Designing a minibinder against a Bowmanella AraC effector-binding domain

A tryptophan, with its broad aromatic ring, marked one side of the site on this target, an AraC effector-binding domain-containing protein from Bowmanella. All structures and binding outcomes described here came from computation, not measurement.

Target sequence: MNIVTQSEILLIGIEVNAPWQALSSQIPDAWQHLYHQLDHLDPSGDPILVEASLSCQQGIYRQLVSCQVTSSIPVPEGLTAIRIPPASYLHHTHEGQVSQIIETFGDMLQWAAEEHIPISDLKLDFGYTQTKDEQSHELLIALQPPPQWQRC

Starting 76-residue binder: NEEEEELEKIIKQMLRTAEKVFERLFGSDDSEAIEEFAEVLQEARKVLDPATARRLVKTQFINLLDQFLEKKRKRR

In silico complex, binder last:
């Protein structure tokens, strides 16, 4: 567990803005949609895939399933581009299956509470793969105050 | 069959982990919240391939925790 500073992060993907129950269908659908678009976003064939938890306000969750890009590109129709300004994060590397992150995330929250580190609800998960065999995740939780992300 | 029994063991382990995380963070488990999470697990198992279901489990539990973290911050 450590604090890191990240430069600007550029994401292009499928935004889901829904209540918790509706996410159960919308998130899998968003991943499937993103995979059909990857040739436009990362012609190299080695995309950096990111799930972003952007906000939760009054039971409405704003999520992005995305590809990280290194520069501004034309945004394909139906996709959302998000810019996250430079910020500080609580960071941890998770080794293992994605479902085991529920325990790792709990450990991150416990550590932040013990260390009196003010964390926000903005979270990034790097490590998703096209073959769904992800084995390592870089987990970031933005410190308070969270960076003010913007749709581009 | 053996594959289905193995998956059921994994689900039970995930539910026990979820209960422990909730109790550690909030001082008690919340039976209603854990029940809702259990429903997500069972529905995901029925309709999604295992890899997609594992992703959904992670996403939905973390989102559930955010809801309760917000409640804790507002209790003064």
């Amino acid at each position: 567990m450590n604090i890191v500073t990240q430069s600007e992060i550029l994401l292009i993907g499928i935004e889901v803005n829904a209540p918790w129950q509706a996410l159960s269908s919308q998130i899998p659908d968003a991943w499937q949609h993103l995979y059909h678009q990857l040739d436009h976003l990362d012609p190299s064939g080695d995309p950096i895939l990111v799930e972003a938890s952007l906000s939760c306000q009054q039971g409405i969750y704003r999520q992005l399933v995305s590809c990280q890009v290194t520069s501004s590109i034309p945004v394909p129709e139906g996709l959302t581009a998000i810019r996250i300004p430079p910020a500080s994060y609580l960071h941890h590397t998770h080794e293992g299956q994605v479902s085991q992150i529920i325990e790792t995330f709990g450990d991150m929250l416990q550590w932040a509470a013990e260390e009196h580190i003010p964390i926000s609800d903005l979270k990034l998960d790097f490590g998703y793969t096209q073959t769904k065999d992800e084995q390592s995740h870089e987990l970031l939780i933005a410190l308070q105050p969270p960076p003010q992300w913007q749709r581009c | 069959n053996e594959e289905e029994e193995e998956l059921e063991k994994i689900i039970k382990q995930m539910l026990r982990t979820a209960e422990k995380v909730f109790e550690r963070l909030f001082g008690s488990d919340d039976s209603e919240a854990i029940e809702e999470f259990a429903e997500v697990l069972q529905e995901a198992r029925k309709v999604l391939d295992p890899a997609t279901a594992r992703r959904l489990v992670k996403t939905q539990f973390i989102n559930l925790l955010d809801q309760f973290l917000e409640k804790k911050r507002k209790r003064r």

The binder's third helix made most of the contacts, reaching from the target's W20 to its acidic E51 and D125 and nonpolar I102 and F105. The first helix lay along target residues 99 to 110, and the second touched W20. Each round altered the current lead, initially this starting design.

Given V21S+R24N, the binder was predicted to bind far worse. Its R24 had formed a salt bridge with target D107 and rested against Q110, whereas the short, neutral asparagine only grazed Q110. Position 21 made little contact either way. The lost charge pair was a plausible cause, though neither change was tested alone.

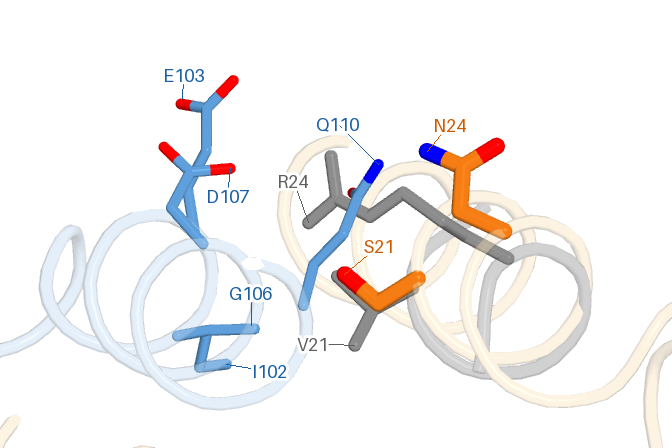
R24N and V21S near target I102, D107 and Q110, with old side chains gray, new ones orange and target residues blue. In every panel, a dashed line is a polar contact in that particular model; the description keeps to bonds found in a majority of the models.

Versus the current lead, T59A+Q60I bound far worse in the model. Alanine lacked the hydroxyl through which T59 had hydrogen-bonded to target E51. Isoleucine still touched target W20 and S24 but lost the glutamine's hydrogen bonds to both, along with its contact with L23.

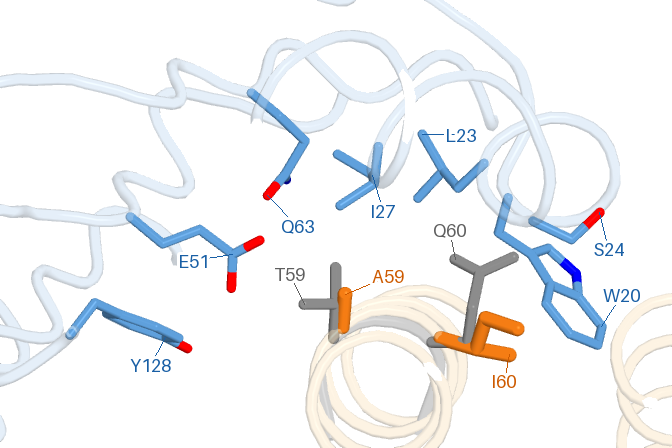
Q60I and T59A with target W20, L23, S24 and E51.

The Q60L+D66E variant was expected to associate more readily, and became the current lead. Leucine gave up the side-chain hydrogen bonds but kept a backbone one to target W20 and nestled against W20, L23 and S24. It may have fitted this largely nonpolar patch better than isoleucine, which branches nearer the backbone. The longer E66 kept the salt bridge to target K123 and reached C56, although it also approached the like-charged D121.

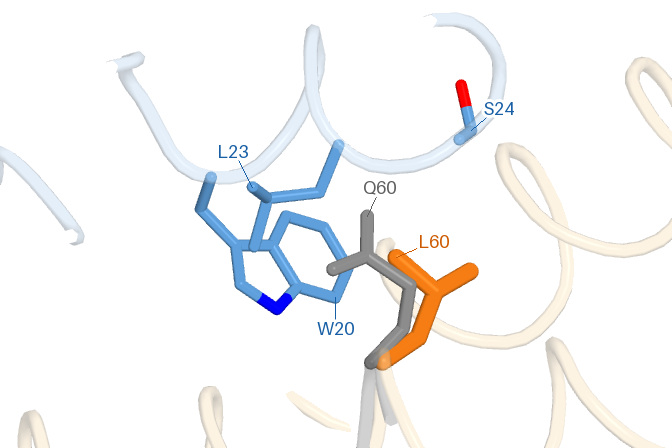
Q60L with target W20, L23 and S24.

For V57Q+L60N, predicted affinity was far lower. V57 had sat against target S99 and I102, and L60 against the W20 patch. The variant could not be placed with confidence, so its contacts were unknown. Polar amides may have suited these spots poorly, although the longer glutamine had served at position 60 originally.

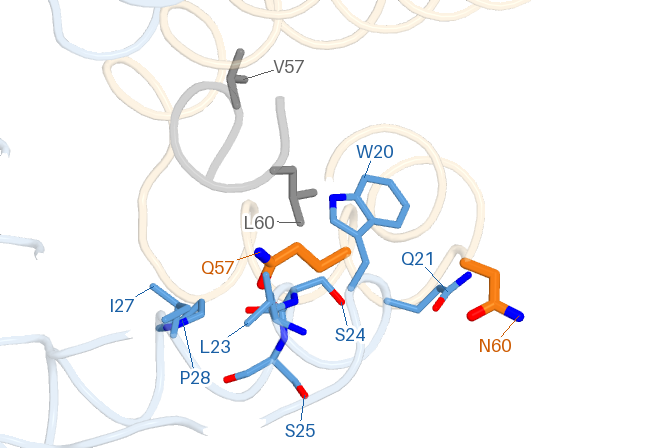
L60N and V57Q laid onto the earlier design's pose, near target W20, L23 and S24.

F37L+N63E probably made no real difference to computed affinity, and was not kept. Leucine touched target W20 as phenylalanine had. E63 retained the contact with target Y61 and added hydrogen bonds to target S53 and Q63 and a salt bridge to K123. The cost of shedding water from a charged group may have offset these additions.

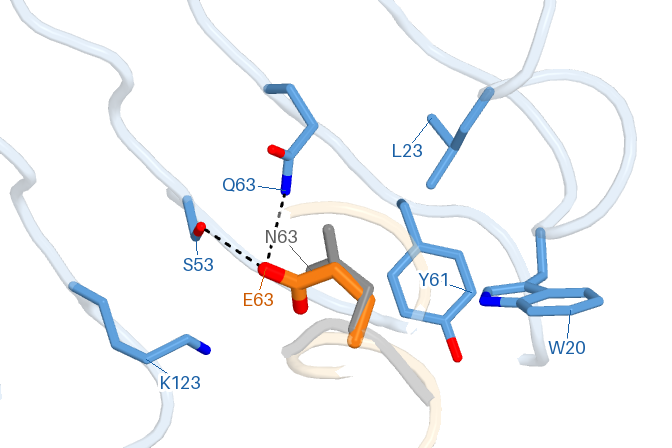
N63E with target S53, Y61, Q63 and K123.

The binder was next changed by M14L+T52Y, and predicted binding was impaired. Leucine kept the methionine's contacts with target S99 and I102 but not Q100. Tyrosine spread over target W31, Q32 and Y35, giving up the threonine's contact with P28 and hydrogen bond to K132. Binder residues 36 and 37 also left W20, suggesting a shifted fit.

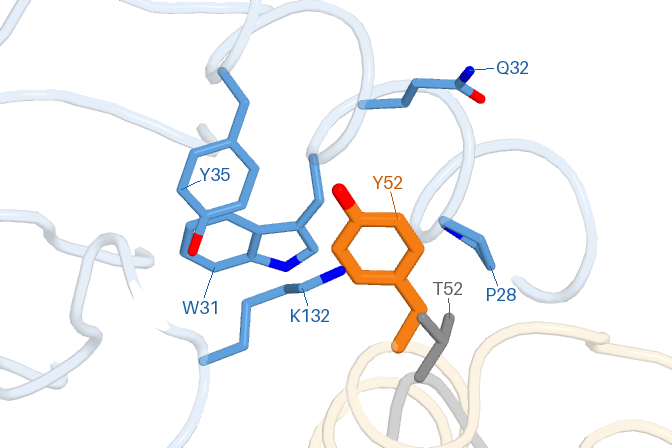
T52Y with target P28, W31, Y35 and K132.

With L25F+V40H, the binder was likely to bind far worse. Phenylalanine held target L109 but lost the leucine's contact with Q110. Histidine kept the valine's contacts with target W20 and Q21 and added a hydrogen bond to S24. Several third-helix contacts disappeared, so the larger rings may have disturbed how the binder sat.

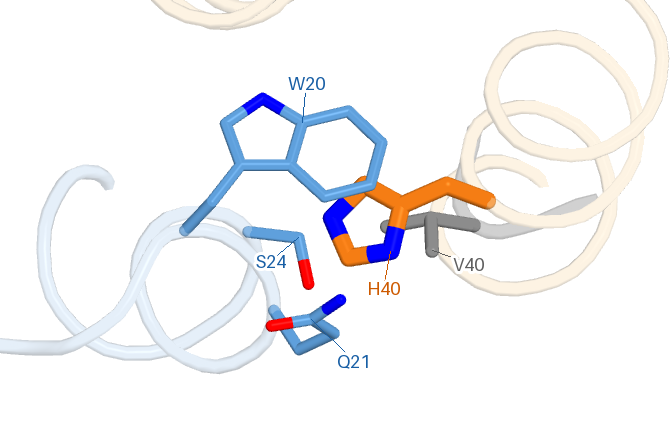
V40H with target W20, Q21 and S24.

Against the current lead, T52D+K58N was computed to bind far worse. K58 had formed salt bridges with target E51 and D125 and a hydrogen bond with Y128. Asparagine lost all three, though it bonded to the backbone of V98. D52 gained a salt bridge to target K132 but left P28. Removing a positive charge from between two acids was probably costly.

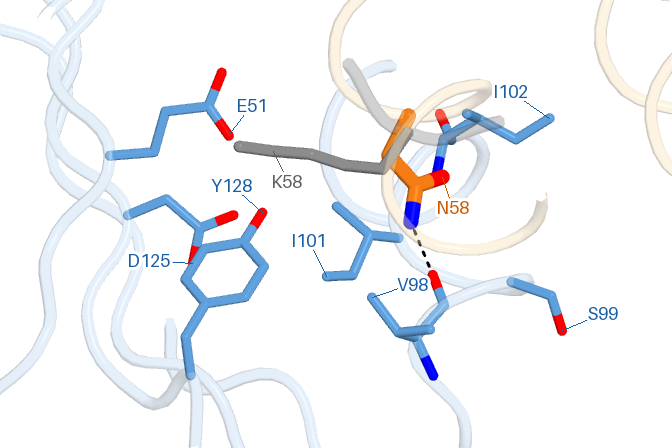
K58N with target E51, V98, D125 and Y128.

The F37Y+R54H variant associated far less readily in the prediction. Tyrosine still touched target W20, and histidine lay against V98 and S99, which arginine had only brushed. Those contacts did not explain the drop, though the binder's K58 also lost some packing against target V98 and D125.

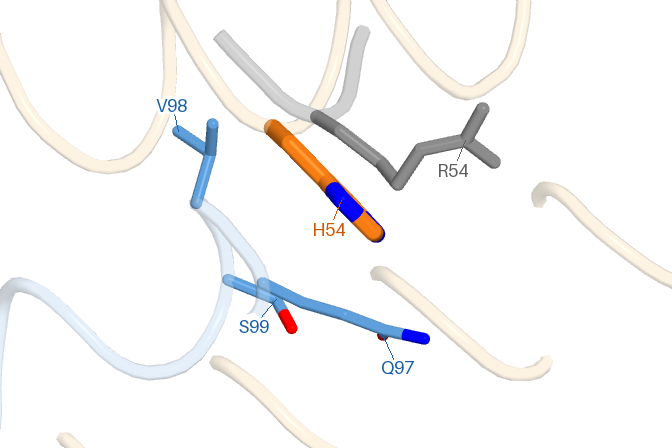
R54H with target Q97, V98 and S99.

Modelled affinity for E36Y+L48F was far lower. Tyrosine preserved the glutamate's contact with target W20 and hydrogen bond to Q21, while phenylalanine replaced leucine against P28. Nothing obvious was lost locally, but the binder's V57 and K58 shed contacts, perhaps because the added bulk displaced their helix.

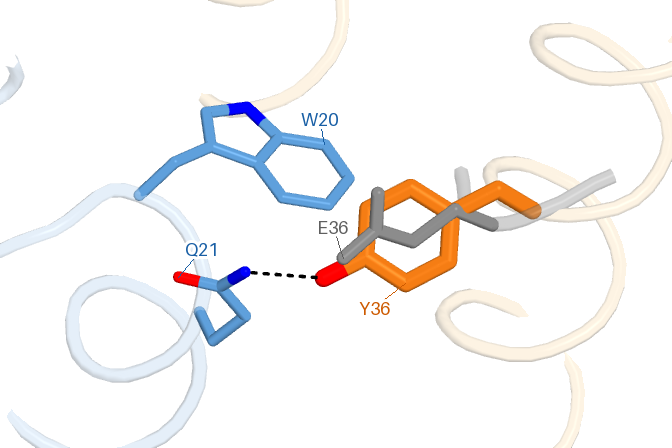
E36Y with target W20 and Q21.

R24Q+L64Y probably meant a loss in predicted affinity. Glutamine hydrogen-bonded to target D107 and Q110 but could not reproduce the arginine's salt bridge. Tyrosine touched target W20, as leucine had. Together with the earlier asparagine variant, this suggested that the positive charge at position 24 mattered.

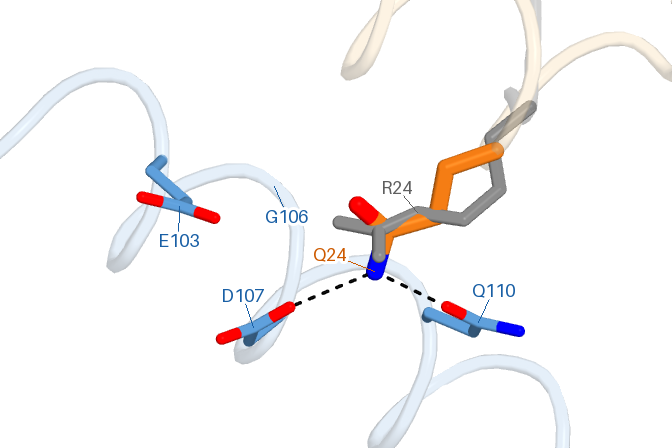
R24Q with target D107 and Q110.

After L25H+A44I, computed binding was greatly impaired. Histidine kept the leucine's contacts with target L109 and Q110 and added a hydrogen bond to the backbone of G106. Alanine had skimmed target S24, while isoleucine made no lasting contact. These contacts left the loss unexplained, although both rings tried at position 25 had now appeared in much poorer designs.

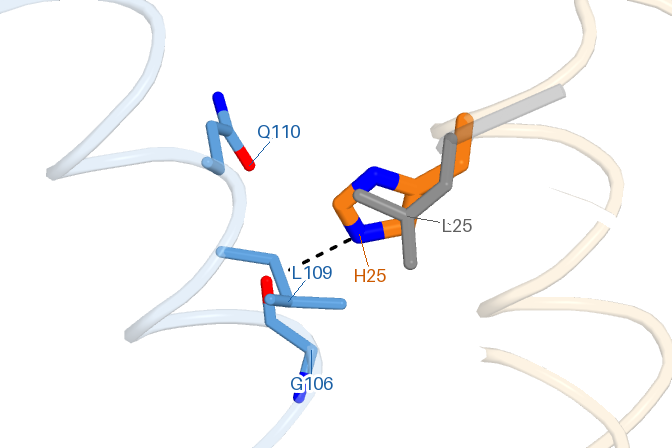
L25H with target G106, L109 and Q110.

Given T17N+N63E, the binder was expected to bind worse. Threonine had packed against target I102 and E103, but asparagine scarcely reached them, and the binder's M14 also left I102. E63 again bonded to target S53, Q63 and K123. Since N63E had been tolerated alongside F37L, T17N was the likelier cause.

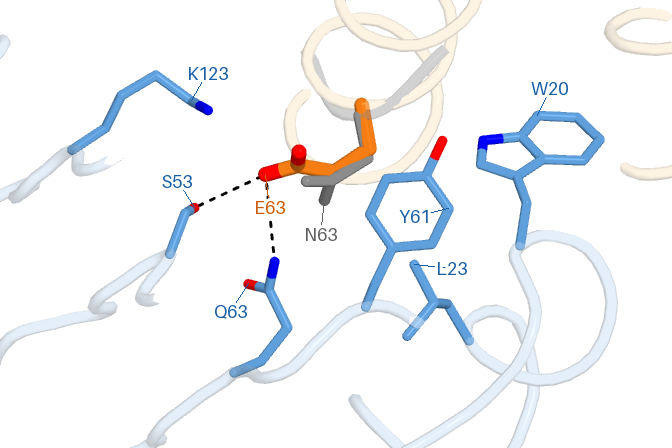
N63E with target S53, Y61, Q63 and K123.

Versus the current lead, E4R+I11M was predicted to bind better, and it was carried forward. Neither position made steady contact with the target before or after, so the interface offered no explanation. An effect on the binder's own fold or overall charge was possible.

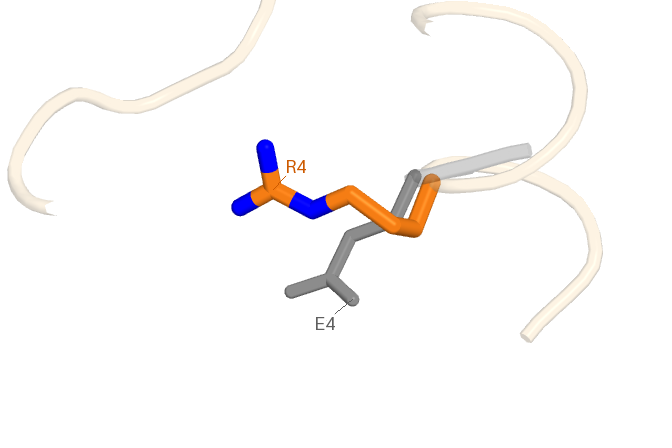
E4R, with no target residue close enough to be drawn.

The L56F+L65Y variant was modelled as associating far less readily. Phenylalanine added target L23 and I27 to the leucine's contacts with S24 and P28, while tyrosine exchanged target F105 for L109. Binder residues 55, 57 and 58 lost contacts with target V98 or S99, suggesting that the rings crowded the interface.

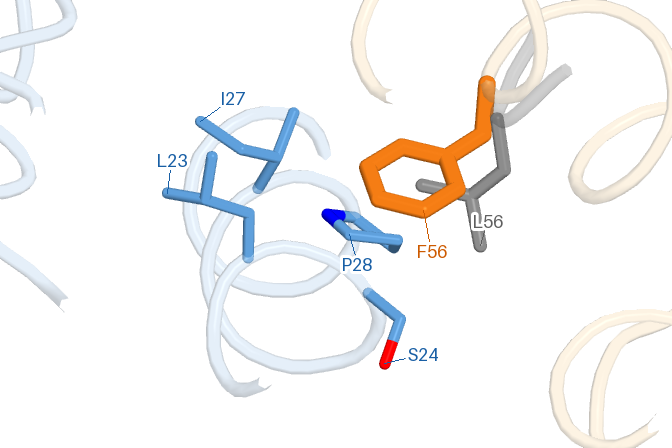
L56F with target L23, S24, I27 and P28.

For K12E+F61Y, computed affinity was far lower. Position 12 stayed clear of the target, and tyrosine touched target I102 as phenylalanine had. Yet the binder's T17 left I102 and its F37 left W20. A hydroxyl may have been unwelcome on this nonpolar surface, or the charge reversal may have unsettled the binder.

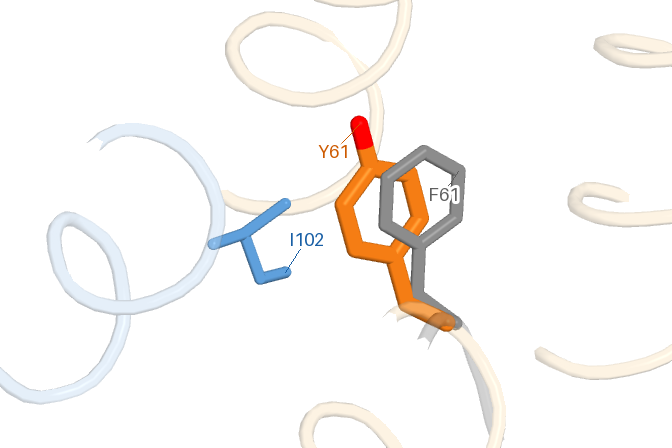
F61Y with target I102.

The best design overall therefore carried E4R+I11M+Q60L+D66E: NEEREELEKIMKQMLRTAEKVFERLFGSDDSEAIEEFAEVLQEARKVLDPATARRLVKTLFINLLEQFLEKKRKRR

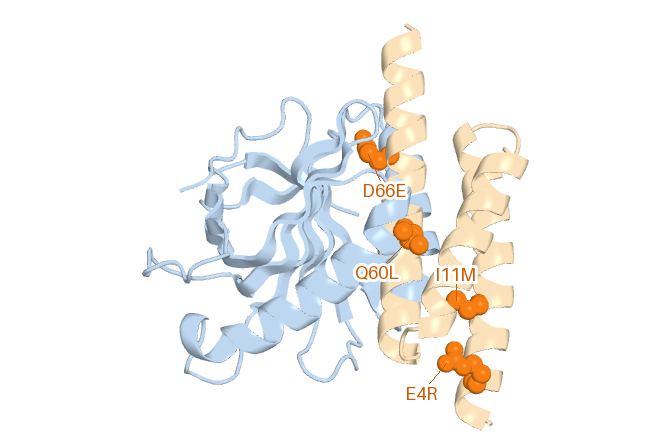
The final complex, with the target pale blue, the binder pale orange and side chains that differ from the start as orange spheres.

The predictions favored an interface carried by the binder's third helix, with each lesson drawn from paired changes. Its nonpolar residues were L60 and L64 against target W20, L56 against P28, V57 and F61 against I102, and L65 against F105. On the first helix, T17 against target I102 and L25 against L109 appeared worth keeping.

The favored polar pattern placed the binder's K58 between target E51 and D125, T59's hydroxyl toward E51, R24 opposite D107 and glutamate 66 opposite K123. R55's bonds to target Y35 and E134 were never tested. The predictions argued against neutralizing binder positions 24 and 58, and against replacing snug aliphatic side chains with rings, even where the rings brought extra contacts.